# Side-chain replacements in a nanobody against a phosphotransferase EIIB domain

The target is a phosphotransferase system EIIB component type 2/3 domain-containing protein from Erysipelotrichaceae, possibly just one domain of it. All structures and binding outcomes here are computed, and none comes from an assay.

Target sequence: MKKIILLCIHGMSAHLIAQKLQEALPETEIISMGIEQLAINDEISQILLAPQIRYCENELKNTYPNILIQVISMDNYASMDVMGIIEECKI

Starting nanobody (VHH, 116 residues): QVQLQESGGGLVQAGGSLRLSCVASGRSVSTDVMVWFRQAPGKERKFVAAIGNGETSYAESVKGRFTISRDNAKNTVHLQMNSLKPEDTAVYYCHSSNLATLEYYWGKGTQVTVSS

Numbering is sequential along each chain. The starting binder surrounds the target's helical Tyr55 with Val33, Val35, Phe37, Phe47, Ala50 and Ser57. Its CDR2 hydrogen-bonds to target Asn58 and Glu59, while CDR3 reaches from that helix to the loop bearing Ile35, Glu36 and Leu38. Each round modifies the current lead, initially this design.

## Round 1: V33F and L102E

Of the two, the current lead and the V33F/L102E variant, the lead is predicted to bind far better. Binder Val33 (CDR1) rests against target Tyr55 and Glu59, and Leu102 (CDR3) against Leu38. The variant cannot be placed reliably. A ring may crowd the helix, or a carboxylate may be a poor neighbor for leucine.

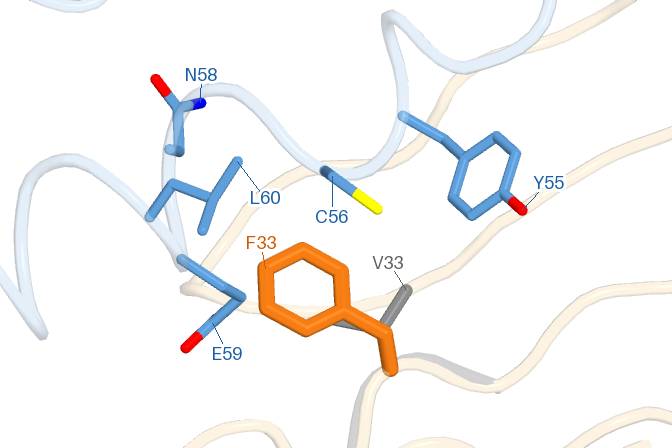
V33F laid onto the earlier pose near target Tyr55 and Glu59, with the old side chain gray, the new one orange and target residues blue. In every panel, a dashed line is a polar contact in that particular model; the text follows the consensus of the predictions, so the two can differ.

## Round 2: E55H and L102Y

If you make E55H and L102Y, predicted binding stays about level, and the lead is unchanged. Histidine at binder position 55 (CDR2) keeps glutamate's hydrogen bond to target Asn58. Tyr102 extends beyond target Leu38 to Ala39 and Ile40, hydrogen-bonding to the Ile40 backbone and Tyr64. These extra contacts bring no evident net gain.

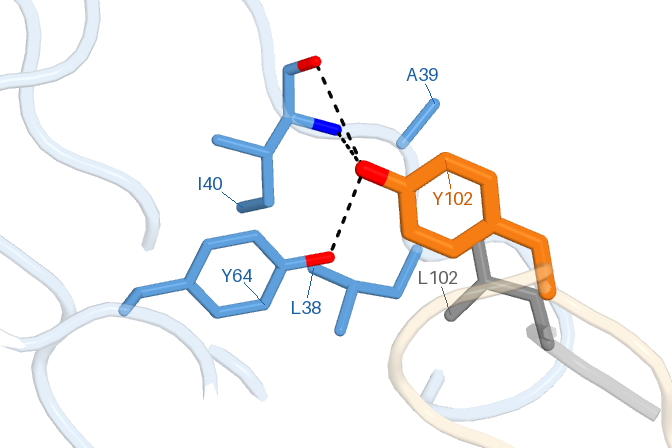
L102Y beside target Leu38, Ala39, Ile40 and Tyr64.

## Round 3: G52N and S57T

With G52N and S57T, the binder is predicted to bind less tightly, so both are dropped. In its CDR2, Gly52 grazes target Glu59 and Ser57 lies against Tyr55. The variant's position is uncertain. Both replacements add bulk, and losing glycine may also restrict the loop's backbone.

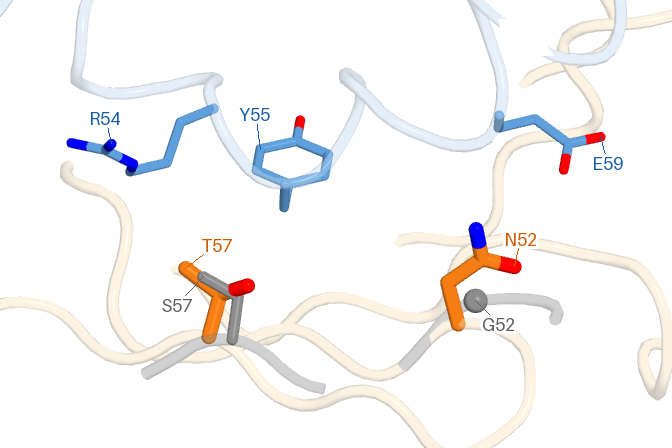
S57T and G52N near target Arg54, Tyr55 and Glu59.

## Round 4: E55H and L99F

Between the current lead and the E55H/L99F variant, the better predicted binder is the variant, which takes over. In CDR3, binder Phe99 keeps leucine's contacts with target Cys56, Glu59 and Leu60 and its backbone hydrogen bond to Tyr64, and adds Ile35 and Thr63. Binder His55 touches Asn58 without the earlier hydrogen bond, and Tyr104 no longer nestles against Ile35. The ring plausibly fills a largely nonpolar hollow better, though removing a negative charge near Glu59 could also help.

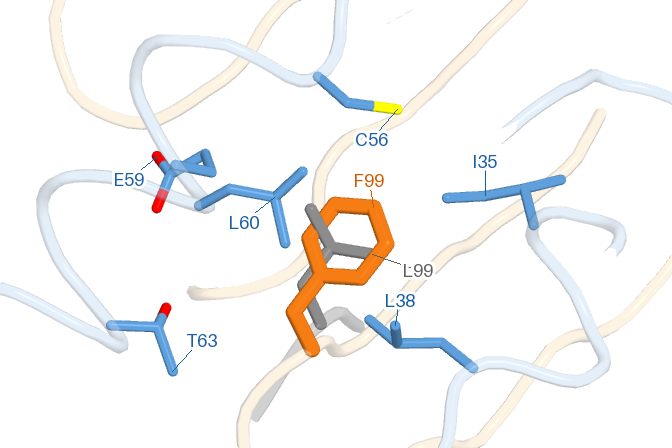
L99F among target Ile35, Cys56, Glu59, Leu60 and Thr63.

## Round 5: S57R and H95R

Make S57R and H95R, and predicted binding falls sharply, leaving the lead in place. Binder Ser57 now only brushes target Tyr55, while His95 (CDR3) hydrogen-bonds to Glu36. No dependable pose emerges. Arginine could pair with glutamate in principle, but one or both long side chains may lack room.

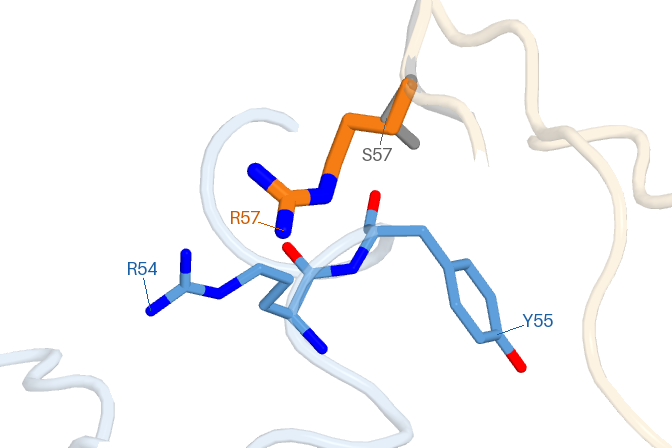
S57R laid onto the earlier pose near target Arg54 and Tyr55.

## Round 6: V33L and Y104R

With V33L and Y104R, the binder is expected to hold more tightly and becomes the current lead. Its Leu33 adds target Cys56 to valine's Tyr55 and Glu59 contacts. In CDR3, Arg104 stays against Glu36, with a hydrogen bond to that residue's backbone replacing tyrosine's to the Ile35 backbone. Binder Phe99 gains Leu38, while Trp106 loses its bond to Glu36. Leucine's reach or arginine's charge near an acid may account for the gain.

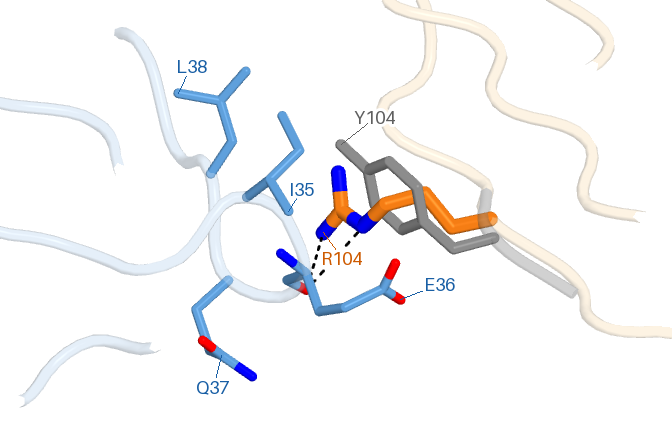
Y104R beside target Ile35, Glu36, Gln37 and Leu38.

## Round 7: V35W and R104L

Of the current lead and the V35W/R104L variant, the lead is by far the stronger predicted binder. Its Val35 (CDR1) sits against target Tyr55, and its Arg104 bonds to the Glu36 backbone. The variant has no trustworthy placement. Tryptophan may overfill the space around Tyr55, and leucine offers Glu36 no polar partner.

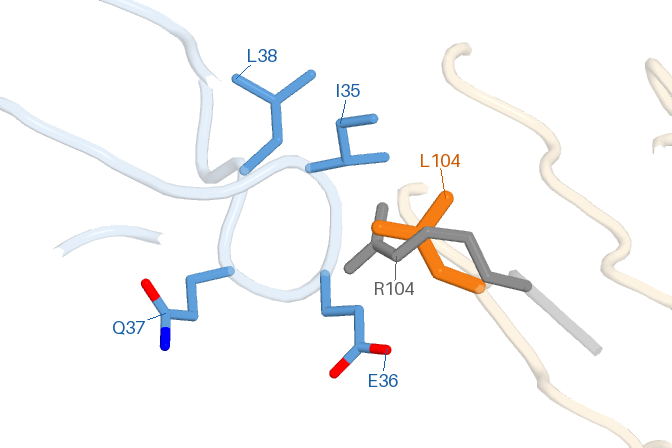
R104L near target Ile35, Glu36 and Leu38.

## Round 8: H55R and F99L

If you make H55R and F99L, computed binding drops steeply, and neither is kept. In the lead, binder His55 touches target Asn58 and now hydrogen-bonds to Glu59, while Phe99 spans the hollow from Ile35 to Thr63. The variant's contacts cannot be assigned with confidence. Leucine probably fills less of that hollow, though arginine may share the blame.

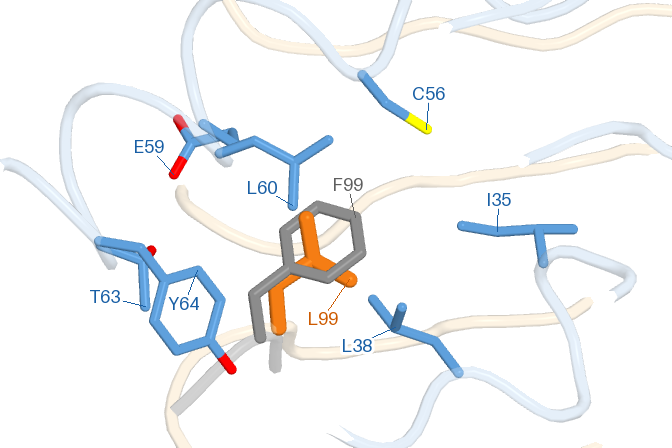
F99L among target Ile35, Leu38, Cys56, Leu60 and Thr63.

## Round 9: T31S and R104N

With T31S and R104N, the modelled binder grips more tightly and becomes the current lead. Its Ser31 (CDR1), like threonine, only skims target Glu59. Asn104 remains against Glu36 without arginine's hydrogen bond. Binder Trp106 regains its bond to Glu36, His95 loses its own, and Phe99 loses Leu38. The contacts do not clearly explain the gain, but a positive charge at 104 appears unnecessary.

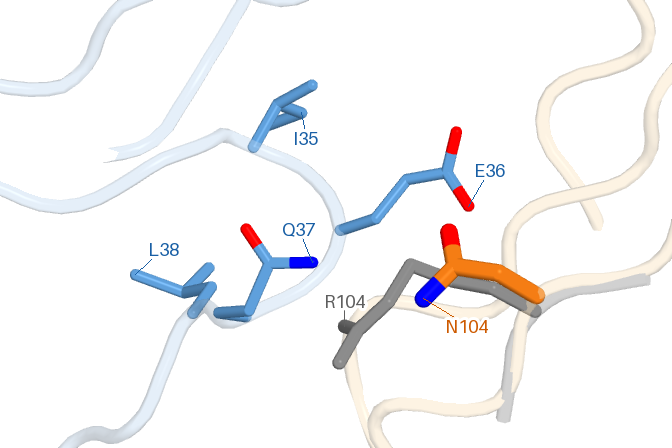
R104N beside target Ile35, Glu36, Gln37 and Leu38.

## Round 10: F99I and L102F

Comparing the current lead with the F99I/L102F variant, the prediction strongly favors the lead. Binder Ile99 gives up target Ile35 and Cys56 while picking up Leu38 and closer contact with Tyr64. Phe102 adds Ala39 and Ile40 to its Leu38 contact. Spreading along the loop may not compensate for losing the ring at 99.

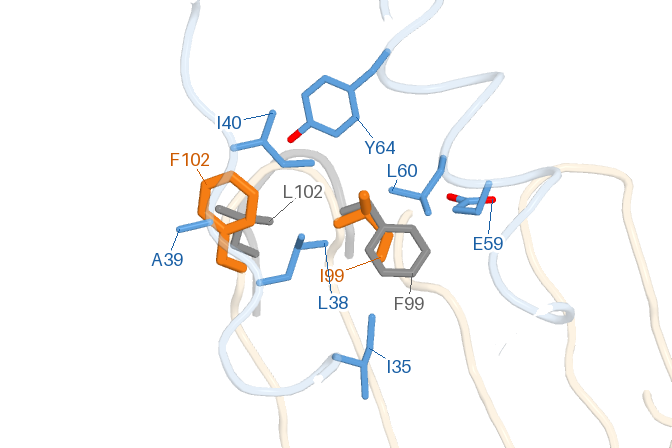
F99I and L102F near target Ile35, Leu38, Ala39, Ile40 and Tyr64.

## Round 11: V35P and G52T

Make V35P and G52T, and predicted binding goes down greatly, so the lead stands. Binder Pro35 still meets target Tyr55, and Thr52 brushes Tyr55 where glycine brushed Glu59. The framework gains contacts with target Ile9 and Gln52, but binder Asn53 loses its backbone bond to Glu59 and His55 slips off Asn58. Altered backbone geometry may be pulling CDR2 from the helix.

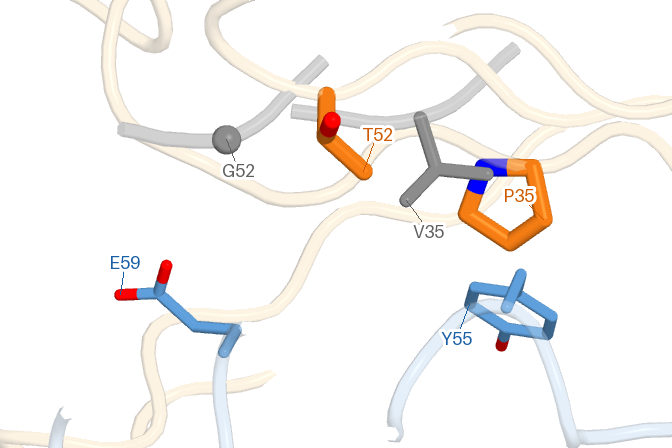
V35P and G52T beside target Tyr55 and Glu59.

## Round 12: H55E and F99L

With H55E and F99L, the binder is predicted to bind much less tightly, and the lead is retained. Binder Glu55 hydrogen-bonds to target Asn58 but loses histidine's contact and bond with Glu59. Leu99 keeps Glu59, Leu60 and the backbone bond to Tyr64, yet misses Ile35, Cys56 and Thr63. Reversing round 4 supports that pair of replacements without separating their effects.

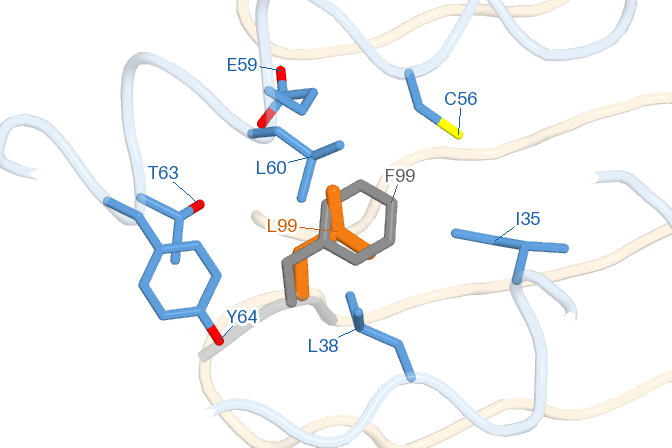
F99L among target Ile35, Cys56, Glu59, Leu60 and Thr63.

## Round 13: H55S and F99N

Of the current lead and the H55S/F99N variant, the lead is the far better computed binder. The variant settles into no convincing pose. Serine may be too short to reach target Glu59 as binder His55 does, and asparagine puts a small polar group where Phe99 covers target Ile35 and Leu60.

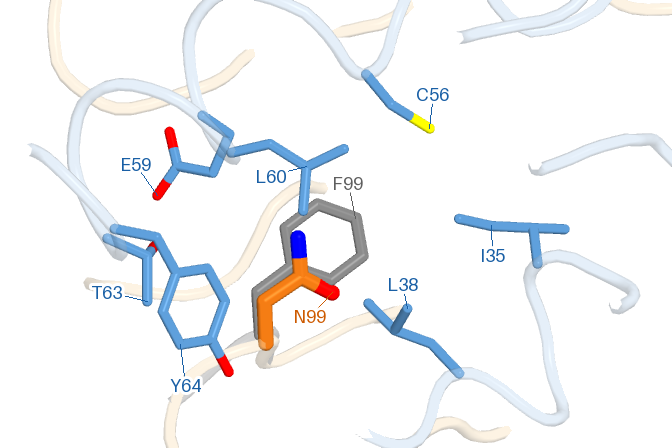
F99N laid onto the earlier pose near target Ile35, Cys56 and Leu60.

## Round 14: L33M and V35I

If you make L33M and V35I, predicted binding goes down, and both are set aside. The binder's Met33 meets target Tyr55, Cys56 and Glu59 just as leucine does. Its Ile35 keeps valine's contact with Tyr55, and its Ser57 now rests there too. These contacts do not explain the loss, which may reflect a subtler mismatch in shape.

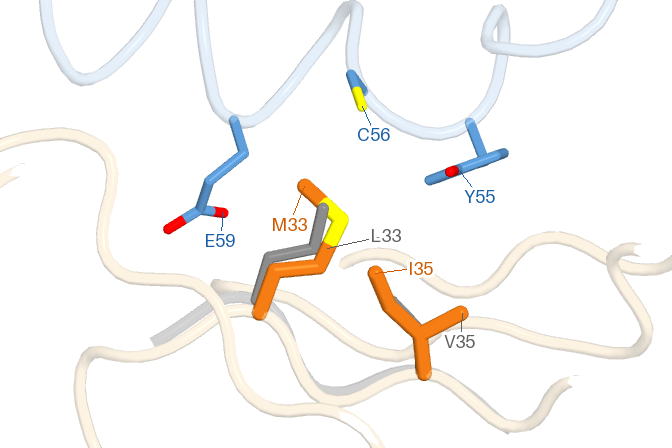
L33M and V35I against target Tyr55, Cys56 and Glu59.

## Round 15: L33N and G52Y

With L33N and G52Y, the binder is expected to bind far more weakly, so the lead stays. Its Leu33 covers target Tyr55, Cys56 and Glu59, and Gly52 lies just at the edge of Glu59. The variant's pose is unresolved. Asparagine sacrifices nonpolar surface, while tyrosine may not fit where glycine sits.

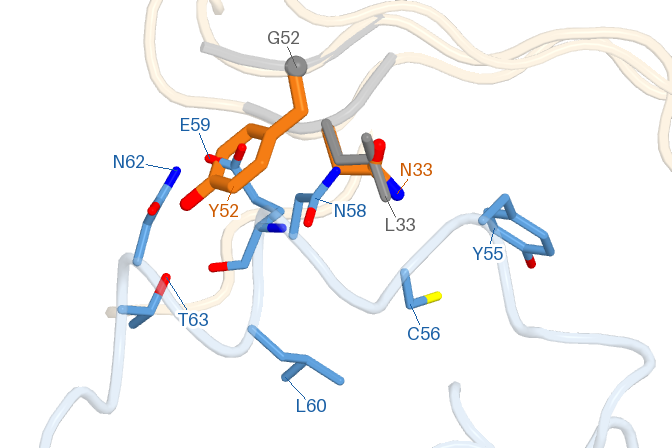
L33N and G52Y laid onto the earlier pose near target Tyr55, Cys56 and Glu59.

## Round 16: F99K and A100E

Between the current lead and the F99K/A100E variant, the lead has much the stronger predicted binding. Its Phe99 occupies the hollow, and neighboring Ala100 lightly touches target Thr63 and Tyr64. No reliable arrangement is found for the variant. Burying charge on this largely nonpolar patch would probably be costly.

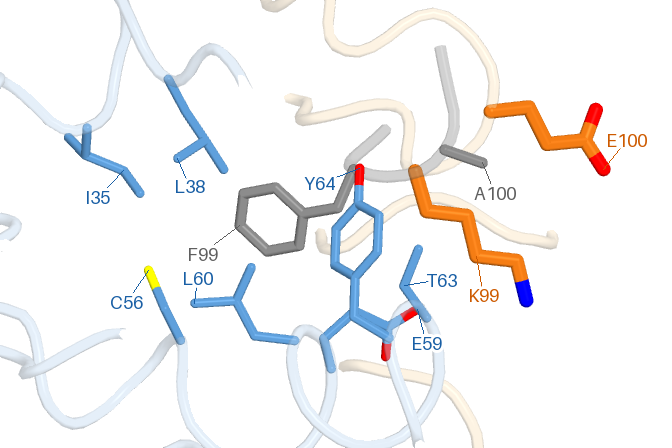
F99K and A100E laid onto the earlier pose near target Leu60, Thr63 and Tyr64.

## Round 17: F99R and N104E

Make F99R and N104E, and modelled binding falls a long way, so neither is carried forward. The variant cannot be confidently positioned. Arginine trades the binder's ring for a charge beside target Ile35 and Leu60. Glutamate, where binder Asn104 touches target Glu36, may set two acids against each other.

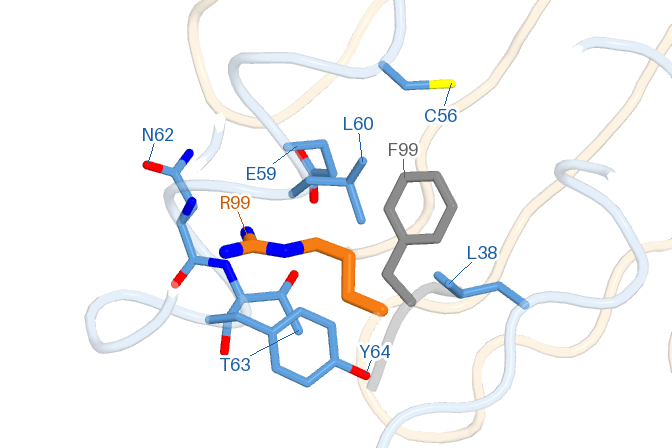
F99R near target Leu38, Cys56, Glu59 and Leu60.

## Round 18: V35Q and H95Q

With V35Q and H95Q, the binder is predicted to bind far less tightly, and the lead holds. Its Val35 lies against target Tyr55, while His95 now makes only glancing contact with Glu36. The variant's placement is unclear. Glutamine may be too long and polar at 35, though the replacement at 95 could also contribute.

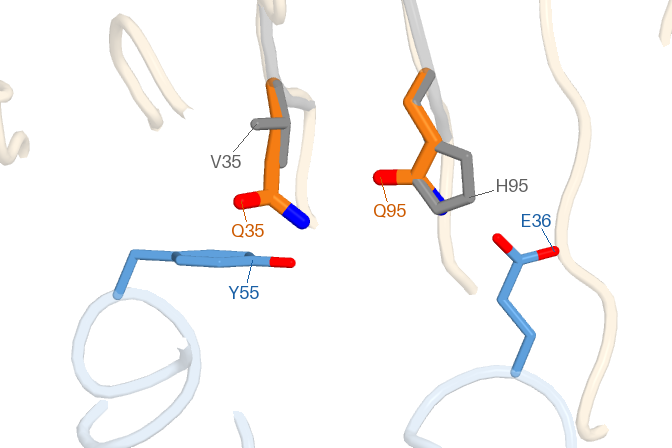
V35Q and H95Q near target Glu36 and Tyr55.

## The resulting design

The best design is the lead from round 9, carrying T31S, V33L, E55H, L99F and Y104N. It is predicted to bind far better than the start, with a moderately confident interface.

Final sequence: QVQLQESGGGLVQAGGSLRLSCVASGRSVSSDLMVWFRQAPGKERKFVAAIGNGHTSYAESVKGRFTISRDNAKNTVHLQMNSLKPEDTAVYYCHSSNFATLENYWGKGTQVTVSS

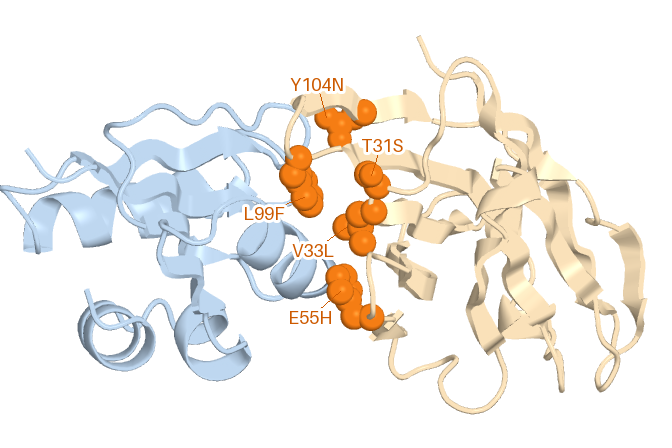
The final complex, with the target pale blue, the binder pale orange and side chains differing from the start as orange spheres.

## What the predictions favor

Replacements always come in pairs, so individual preferences are inferences. The predictions favor a snug nonpolar cradle for target Tyr55, built from binder Leu33, Val35, Phe37, Phe47 and Ala50. They also favor an aromatic ring at binder 99, filling the hollow lined by target Ile35, Cys56, Glu59, Leu60 and Thr63 while its backbone bonds to Tyr64.

Polar partners suit the target's acids: binder Asn53 and His55 for Glu59, and Asn104 and Trp106 for Glu36. Leucine at binder 102 suffices against target Leu38, and variants with rings there show no net benefit.

The predictions argue against smaller, polar or charged residues at binder 99, aromatic or polar ones at 33, and an acid at 102 or 104. Every variant that replaces the binder's Val35, Gly52, Ser57 or His95 also fares worse, so those are best left as they are.